# Reading a minibinder's interface, edit by edit

The target is a peptidase A2 domain-containing protein from Gammaproteobacteria.

Target sequence: MLCGLLLFTAGSASAAMLGDHVVPMMEKSAKTFYVQGEIAGVGAVDFLVDTGSSYNTINEHSLAMLQEQGRASFVRDLIGILANGQRKRVAVYRLDIIRLGDNCELHDVEAAVFPGRTRHILGLSGLRKAGNFTFSFEPPQLTLSSCLPVAKLPSNERLAAVQDVEVQE

Starting binder: SNMTEAEKIKKLLAAAMKRAKERGLEFVMFILGEDDNGDLDPLALFKDDDGQYHIRFMWFDDDDNVQIAN

Folding the sequences together gives this model.
């Protein structure tokens, strides 16, 4: 009778013991840093790391691929305000899974959708789901404390509700 | 500060359009959101000549001047 041995129930604890999850960054132009990752349903993507952005972003091309596979769901519209004061809606979708580096997986991540085939941005709405984070320039890397490889529903981080705002000049 | 929301939006637009001129970018819009505390979380959206978006966090400093992340 073979007692199967135990398995590791939790990568997270091991990662925390070894200094969290470290994701290398690549500097592409002065002051821009990218991480390699994946959007499930799109494939491999590079994310621009932008801690000045409250939202992750994807593009319309990626959204179309996700919708064909049922891997993104509409959440809400955000209010954009153009230079002439005109209001424009910016859709937010919930993405099932994104991955950062080799084994950081984030679930139910919200992203604003921008036109065309523009680059993908990792903002605070994604970074906050990874727990505490450290953005290092030397060496260029992103350190994340709470990447979970388990497919449980992630924490329910709220994005801001659509604001009823009019531009006045 | 006791700025109205309309006054805040006007300042945000002016600052974002000025930054766009300084950087040779197109100002596209700014997006209003709220953080977890219900405070405004505005983002400026710019586009470069290659059609790529640049997103920058905006905030009001202690003197009610708009600051935009580099």
């Amino acid at each position: 009778m073979l007692c199967g041995l135990l398995l590791f129930t939790a990568g997270s604890a091991s990662a925390a013991m070894l200094g969290d999850h470290v994701v290398p960054m690549m500097e592409k132009s002065a002051k821009t840093f990218y991480v390699q990752g994946e959007i499930a349903g799109v494939g491999a993507v590079d994310f621009l790391v932008d801690t000045g952005s409250s939202y992750n972003t994807i593009n319309e091309h990626s959204l179309a691929m996700l919708q064909e596979q049922g891997r993104a769901s509409f959440v809400r519209d955000l209010i954009g305000i153009l230079a002439n004061g005109q209001r424009k809606r910016v859709a937010v979708y919930r993405l099932d899974i994104i991955r950062l580096g080799d084994n950081c997986e984030l679930h139910d991540v919200e992203a604003a959708v921008f036109p065309g085939r523009t680059r993908h941005i990792l903002g605070l709405s994604g970074l906050r789901k990874a727990g505490n984070f450290t953005f290092s320039f030397e060496p260029p890397q992103l350190t994340l404390s709470s990447c979970l490889p388990v497919a449980k529903l992630p924490s329910n981080e709220r994005l801001a509700a659509v604001q009823d705002v009019e531009v006045q000049e | 500060s006791n700025m109205t929301e309309a006054e805040k939006i006007k300042k945000l637009l002016a600052a974002a359009m000025k930054r766009a001129k300084e950087r040779g970018l197109e100002f596209v819009m700014f997006i209003l959101g709220e953080d977890d505390n219900g405070d405004l979380d505005p983002l400026a959206l710019f586009k470069d000549d290659d059609g790529q978006y640049h997103i920058r966090f905006m905030w009001f400093d202690d003197d009610d001047n708009v600051q935009i992340a580099n």

The structures and binding outcomes described here all come from computation, and none is measured.

## p.Phe30Val

In the binder's first strand, Phe30 rests against target Ile81 and shares a backbone hydrogen bond with it. What happens to binding if we go with p.Phe30Val?

Predicted binding improves greatly, and this mutant becomes the baseline, the design that further edits build on. Val30 keeps the hydrogen bond but gives up the packing. Valine suits strands, so it may support the backbone pairing with less crowding.

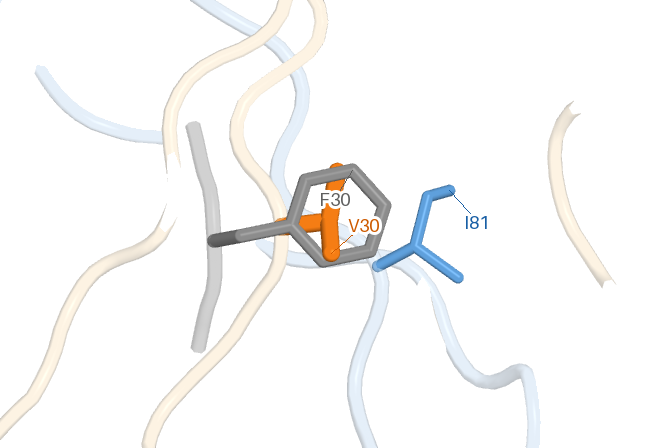
p.Phe30Val beside target Ile81, with the old side chain gray, the new one orange and the target blue. The close-ups each come from a single predicted structure, whose polar contacts are dashed; the description keeps to bonds found in a majority of the models.

## p.Phe57Arg

Phe57, in the binder's third strand, lies against target Ser54 and Leu124. Would you expect p.Phe57Arg to loosen the binder's hold?

No, the modelled hold tightens, and the edit joins the baseline. Arg57 only grazes target Gly52 and Ser54, so the contacts do not explain the gain. A flexible, charged side chain may suit this polar loop better than a ring.

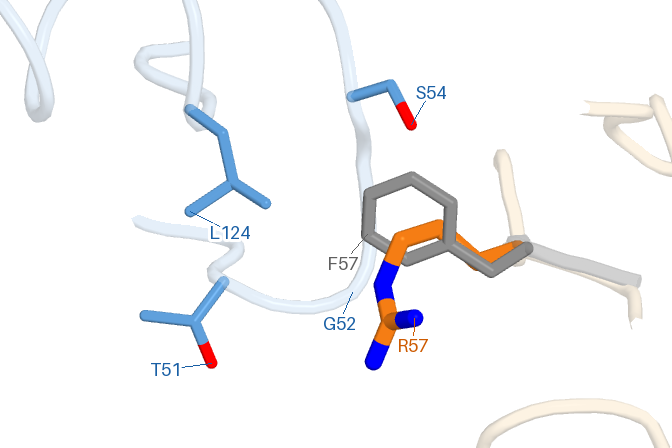
p.Phe57Arg with target Thr51, Gly52, Ser54 and Leu124.

## p.Ile55Met

Binder Ile55, also in the third strand, contacts target Ser53 and Phe114. Is it true that p.Ile55Met would leave binding unaffected?

Yes, predicted binding is essentially unaffected, so the baseline stays. Met55 keeps target Phe114 and trades Ser53 for Tyr55, while binder Met29 loses target Lys88. The gains and losses may cancel.

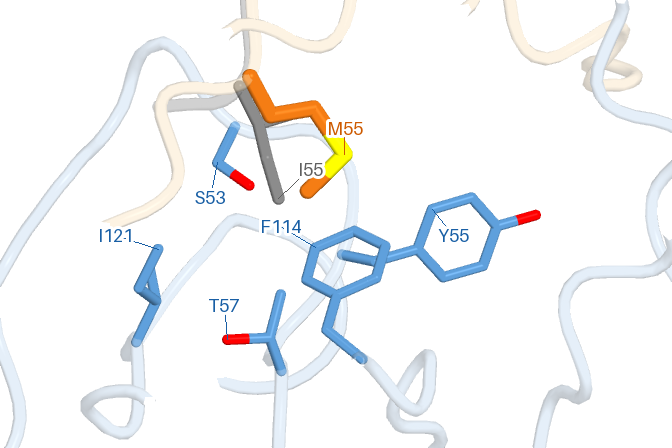
p.Ile55Met among target Ser53, Tyr55, Thr57, Phe114 and Ile121.

## p.Gly33Ser

Gly33, in the binder's first strand, just brushes target Leu78. What does p.Gly33Ser do to binding?

Very little in the prediction, and glycine stays. Ser33 does settle against Leu78, but a small polar group probably gains little from a hydrophobic neighbor.

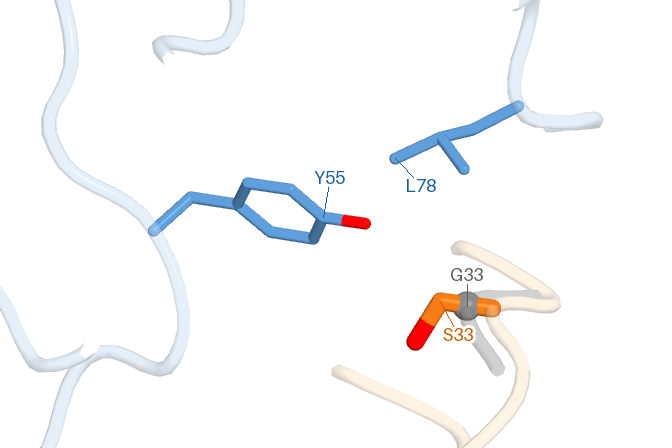
p.Gly33Ser near target Tyr55 and Leu78.

## p.Leu32Ile

In the same strand, binder Leu32 pairs its backbone with target Ile79 and leans on Ile81. Would p.Leu32Ile loosen the hold?

No, the computed hold is about the same, and the baseline keeps leucine. Ile32 preserves both interactions, suggesting that either hydrophobic shape fits.

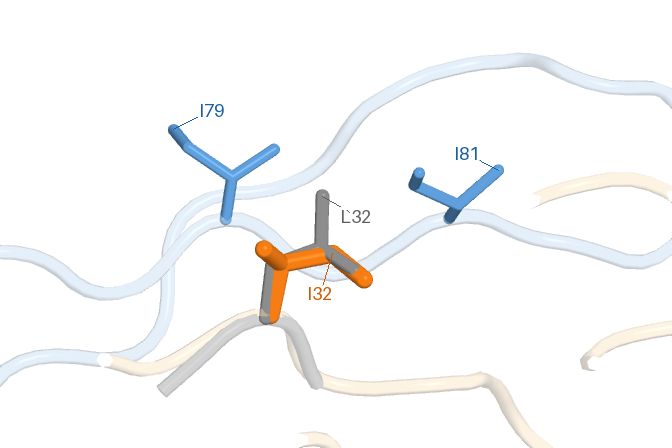
p.Leu32Ile beside target Ile79 and Ile81.

## p.Leu13Asn

Leu13 reaches from the binder's helix to target Ile81. Is binding indifferent to p.Leu13Asn?

Essentially yes, as modelled, so the edit is set aside. Asn13 instead hydrogen-bonds to the backbone of target Leu82, and binder Arg57 gains contact with target Gly52. These may offset the lost hydrophobic packing.

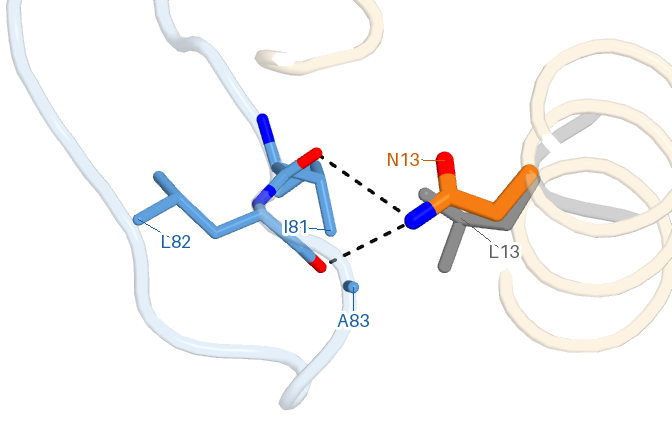
p.Leu13Asn with target Ile81, Leu82 and Ala83.

## p.His54Gln

His54, in the binder's third strand, hydrogen-bonds to target Arg119. What happens with p.His54Gln?

Predicted binding is roughly unchanged, and histidine remains. Gln54 hardly reaches Arg119. The lost bond may be worth little because water can satisfy the same polar groups.

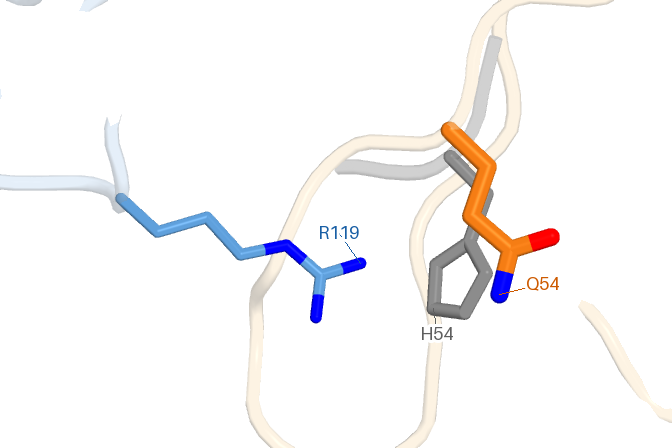
p.His54Gln beside target Arg119.

## p.Tyr53Phe

Neighboring binder residue Tyr53 nestles against target Phe114, Pro115 and Thr118, while its backbone hydrogen-bonds to Arg119. Would you expect p.Tyr53Phe to weaken the grip?

No, the modelled grip holds steady, and the baseline stands. Phe53 retains all these contacts, although binder Met29 loses target Lys88. The ring, rather than its hydroxyl, seems to do the packing.

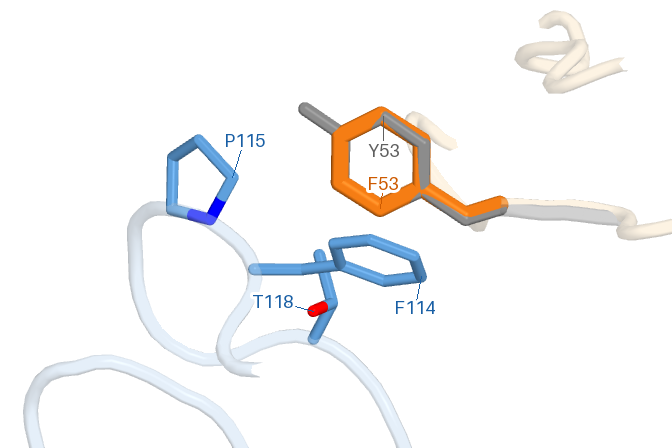
p.Tyr53Phe with target Phe114, Pro115 and Thr118.

## p.Arg56Gly

Arg56, in the binder's third strand, forms a salt bridge with target Asp50. Is it true that p.Arg56Gly would leave binding as it is?

Yes, predicted binding is much the same, and the baseline keeps arginine. Gly56 has no salt bridge and only skims target Gly52. The charge pair may barely repay the cost of shedding its water.

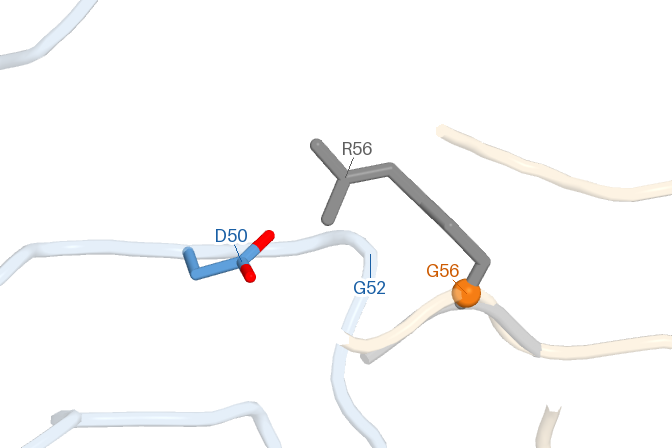
p.Arg56Gly near target Asp50 and Gly52.

## p.Asp36Ser

From a binder loop, Asp36 makes a salt bridge to target Arg128. How does binding respond to p.Asp36Ser?

It scarcely moves in the prediction, so the edit is not kept. Ser36 has no lasting target contact, which suggests that this loop's charge pair adds little.

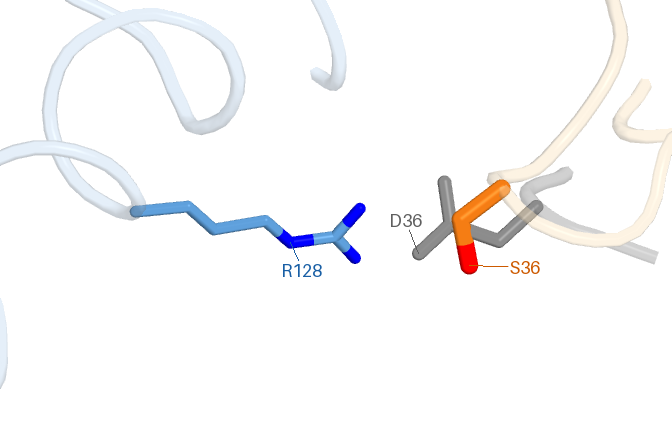
p.Asp36Ser with target Arg128.

## p.Gly51Ser

Gly51, in the binder's third strand, makes only faint contact with target Thr118. Would p.Gly51Ser loosen the hold?

No, the computed hold is essentially unchanged, and glycine stays. Ser51 touches Thr118 just as faintly, so its hydroxyl apparently finds no useful partner.

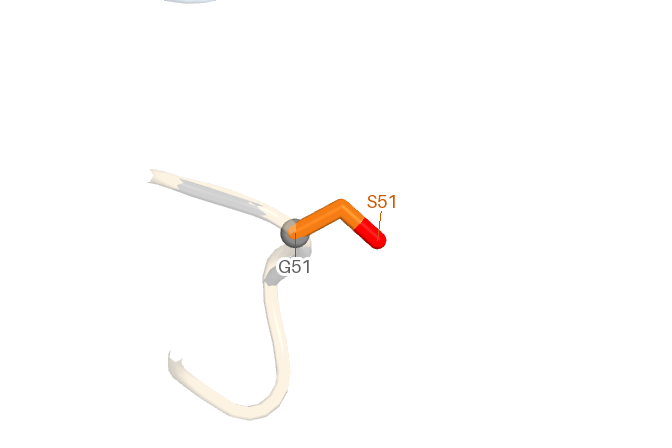
p.Gly51Ser, with no target residue near enough to be drawn.

## p.Ile55Leu

The baseline still has Ile55 against target Ser53 and Phe114. Would p.Ile55Leu leave binding unaffected?

Yes, near enough, in the prediction, and isoleucine remains. Leu55 rests on target Tyr55 instead. Together with methionine, this suggests that the patch accepts several hydrophobic shapes.

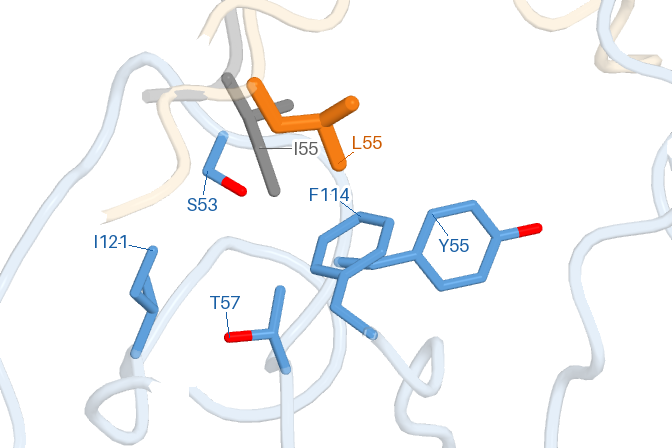
p.Ile55Leu among target Ser53, Tyr55, Thr57, Phe114 and Ile121.

## p.Leu43Ser

Leu43, in the binder's second strand, presses against target Ser54 and Tyr55. What happens to binding if we go with p.Leu43Ser?

Predicted binding improves, and this mutant becomes the baseline. Ser43 only brushes those two residues, and binder Ile31 loses target Val90, so added packing cannot explain the result. A small polar side chain may crowd this target loop less.

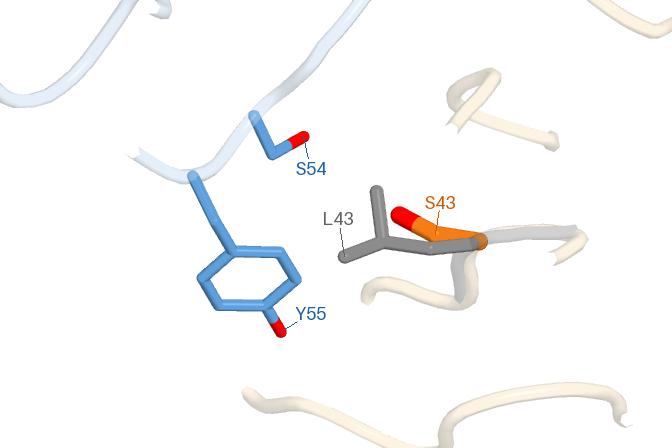
p.Leu43Ser beside target Ser54 and Tyr55.

## p.Arg56Tyr

Binder Arg56 still pairs with target Asp50. Would you expect p.Arg56Tyr to loosen the hold?

Yes, the modelled hold loosens, so arginine stays. Tyr56 finds no stable target contact. Binder Asp41 gains a hydrogen bond to target Ser54, but binder Leu13 leaves target Ile81, and binder His54 and Arg57 lose their hydrogen bonds to target Arg119 and Gly52, respectively. Because glycine is tolerated here, albeit on an earlier baseline, the likelier cause is the rigid ring disturbing the fit, rather than the missing salt bridge alone.

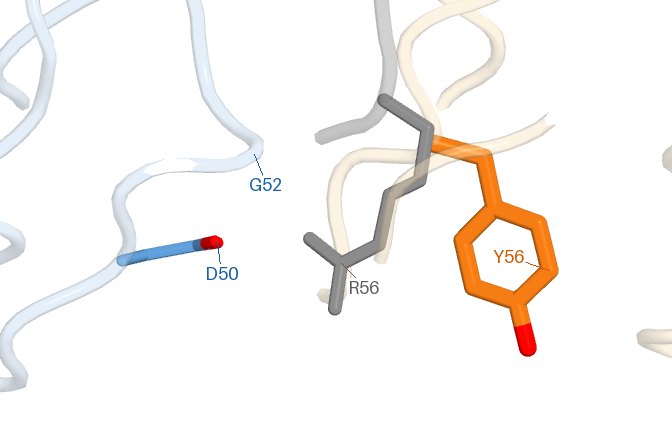
p.Arg56Tyr near target Asp50 and Gly52.

## p.Gln52Glu

Gln52, in the binder's third strand, lies along target Arg119 and hydrogen-bonds to its backbone. Is it true that p.Gln52Glu would make no difference?

Yes, essentially none is predicted, and glutamine stays. Glu52 keeps both interactions but forms no salt bridge, which may be why its negative charge brings no benefit.

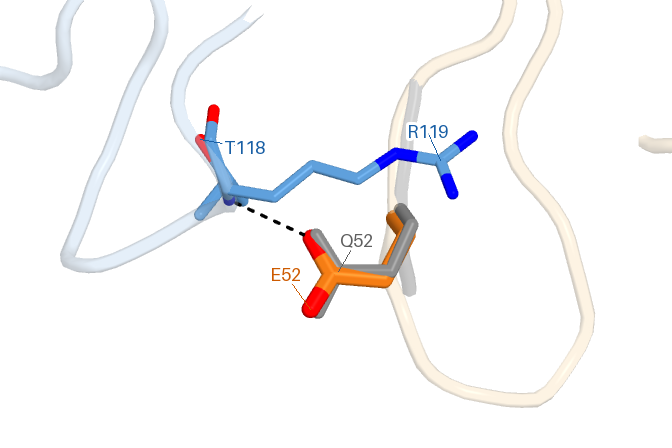
p.Gln52Glu with target Thr118 and Arg119.

## p.Asp41Lys

Asp41, in the binder's second strand, lightly touches target Ser54 and Tyr55. What happens when p.Asp41Lys reverses its charge?

Computed binding stays about level, so the baseline is unchanged. Lys41 makes the same glancing contacts, while binder Arg57 picks up target Leu124. Charge probably matters little beside these neutral residues.

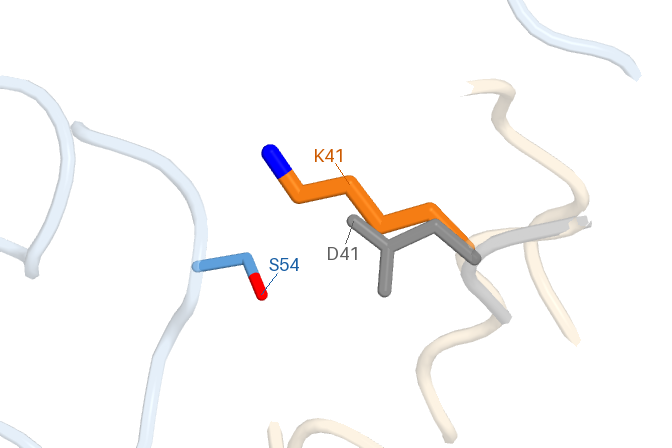
p.Asp41Lys beside target Ser54.

## What this target wants from a binder

The best design in the series carries p.Phe30Val, p.Leu43Ser and p.Phe57Arg. It ranks far above the start in predicted binding, and its interface is modelled with confidence.

Final binder: SNMTEAEKIKKLLAAAMKRAKERGLEFVMVILGEDDNGDLDPSALFKDDDGQYHIRRMWFDDDDNVQIAN

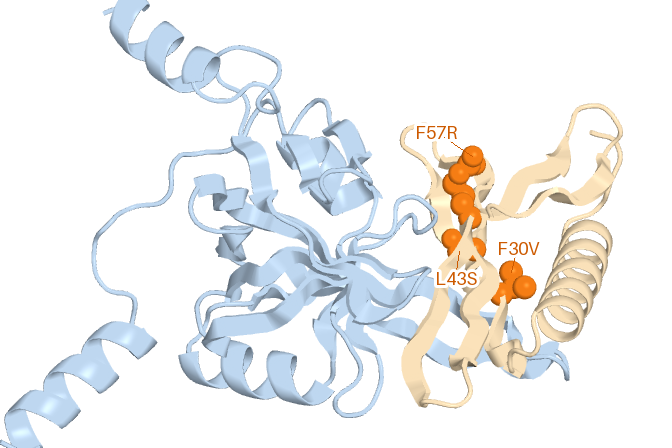
The whole complex, with the target pale blue, the binder pale orange and side chains that differ from the start as orange spheres.

The predictions favor a binder that pairs with the target's strand, Val30 and Leu32 bonding backbone to backbone with target Ile81 and Ile79. Hydrophobic side chains surround this pairing. Binder Ile9, Leu13 and Leu32 cover target Ile81, binder Met17 and Phe27 meet target Ala83, and binder Met29 and Ile31 reach target Leu82 and Leu78, respectively. Most of these are never varied, so their roles rest on the modelled structure alone.

A second patch centers on target Phe114, met by binder Leu45, an aromatic ring at position 53 and a medium-sized hydrophobic residue at 55. Nearby, binder residues 52 to 54 hydrogen-bond to target Arg119, and the backbone of binder Arg57 pairs with target Gly52.

The predictions also favor compact valine at binder position 30, small polar serine at 43 and arginine at 57. They give little weight to the individual salt bridges, or to the charge changes at 41 and 52. What they disfavor is misplaced bulk: phenylalanine at 30 or 57, leucine at 43 and tyrosine at 56.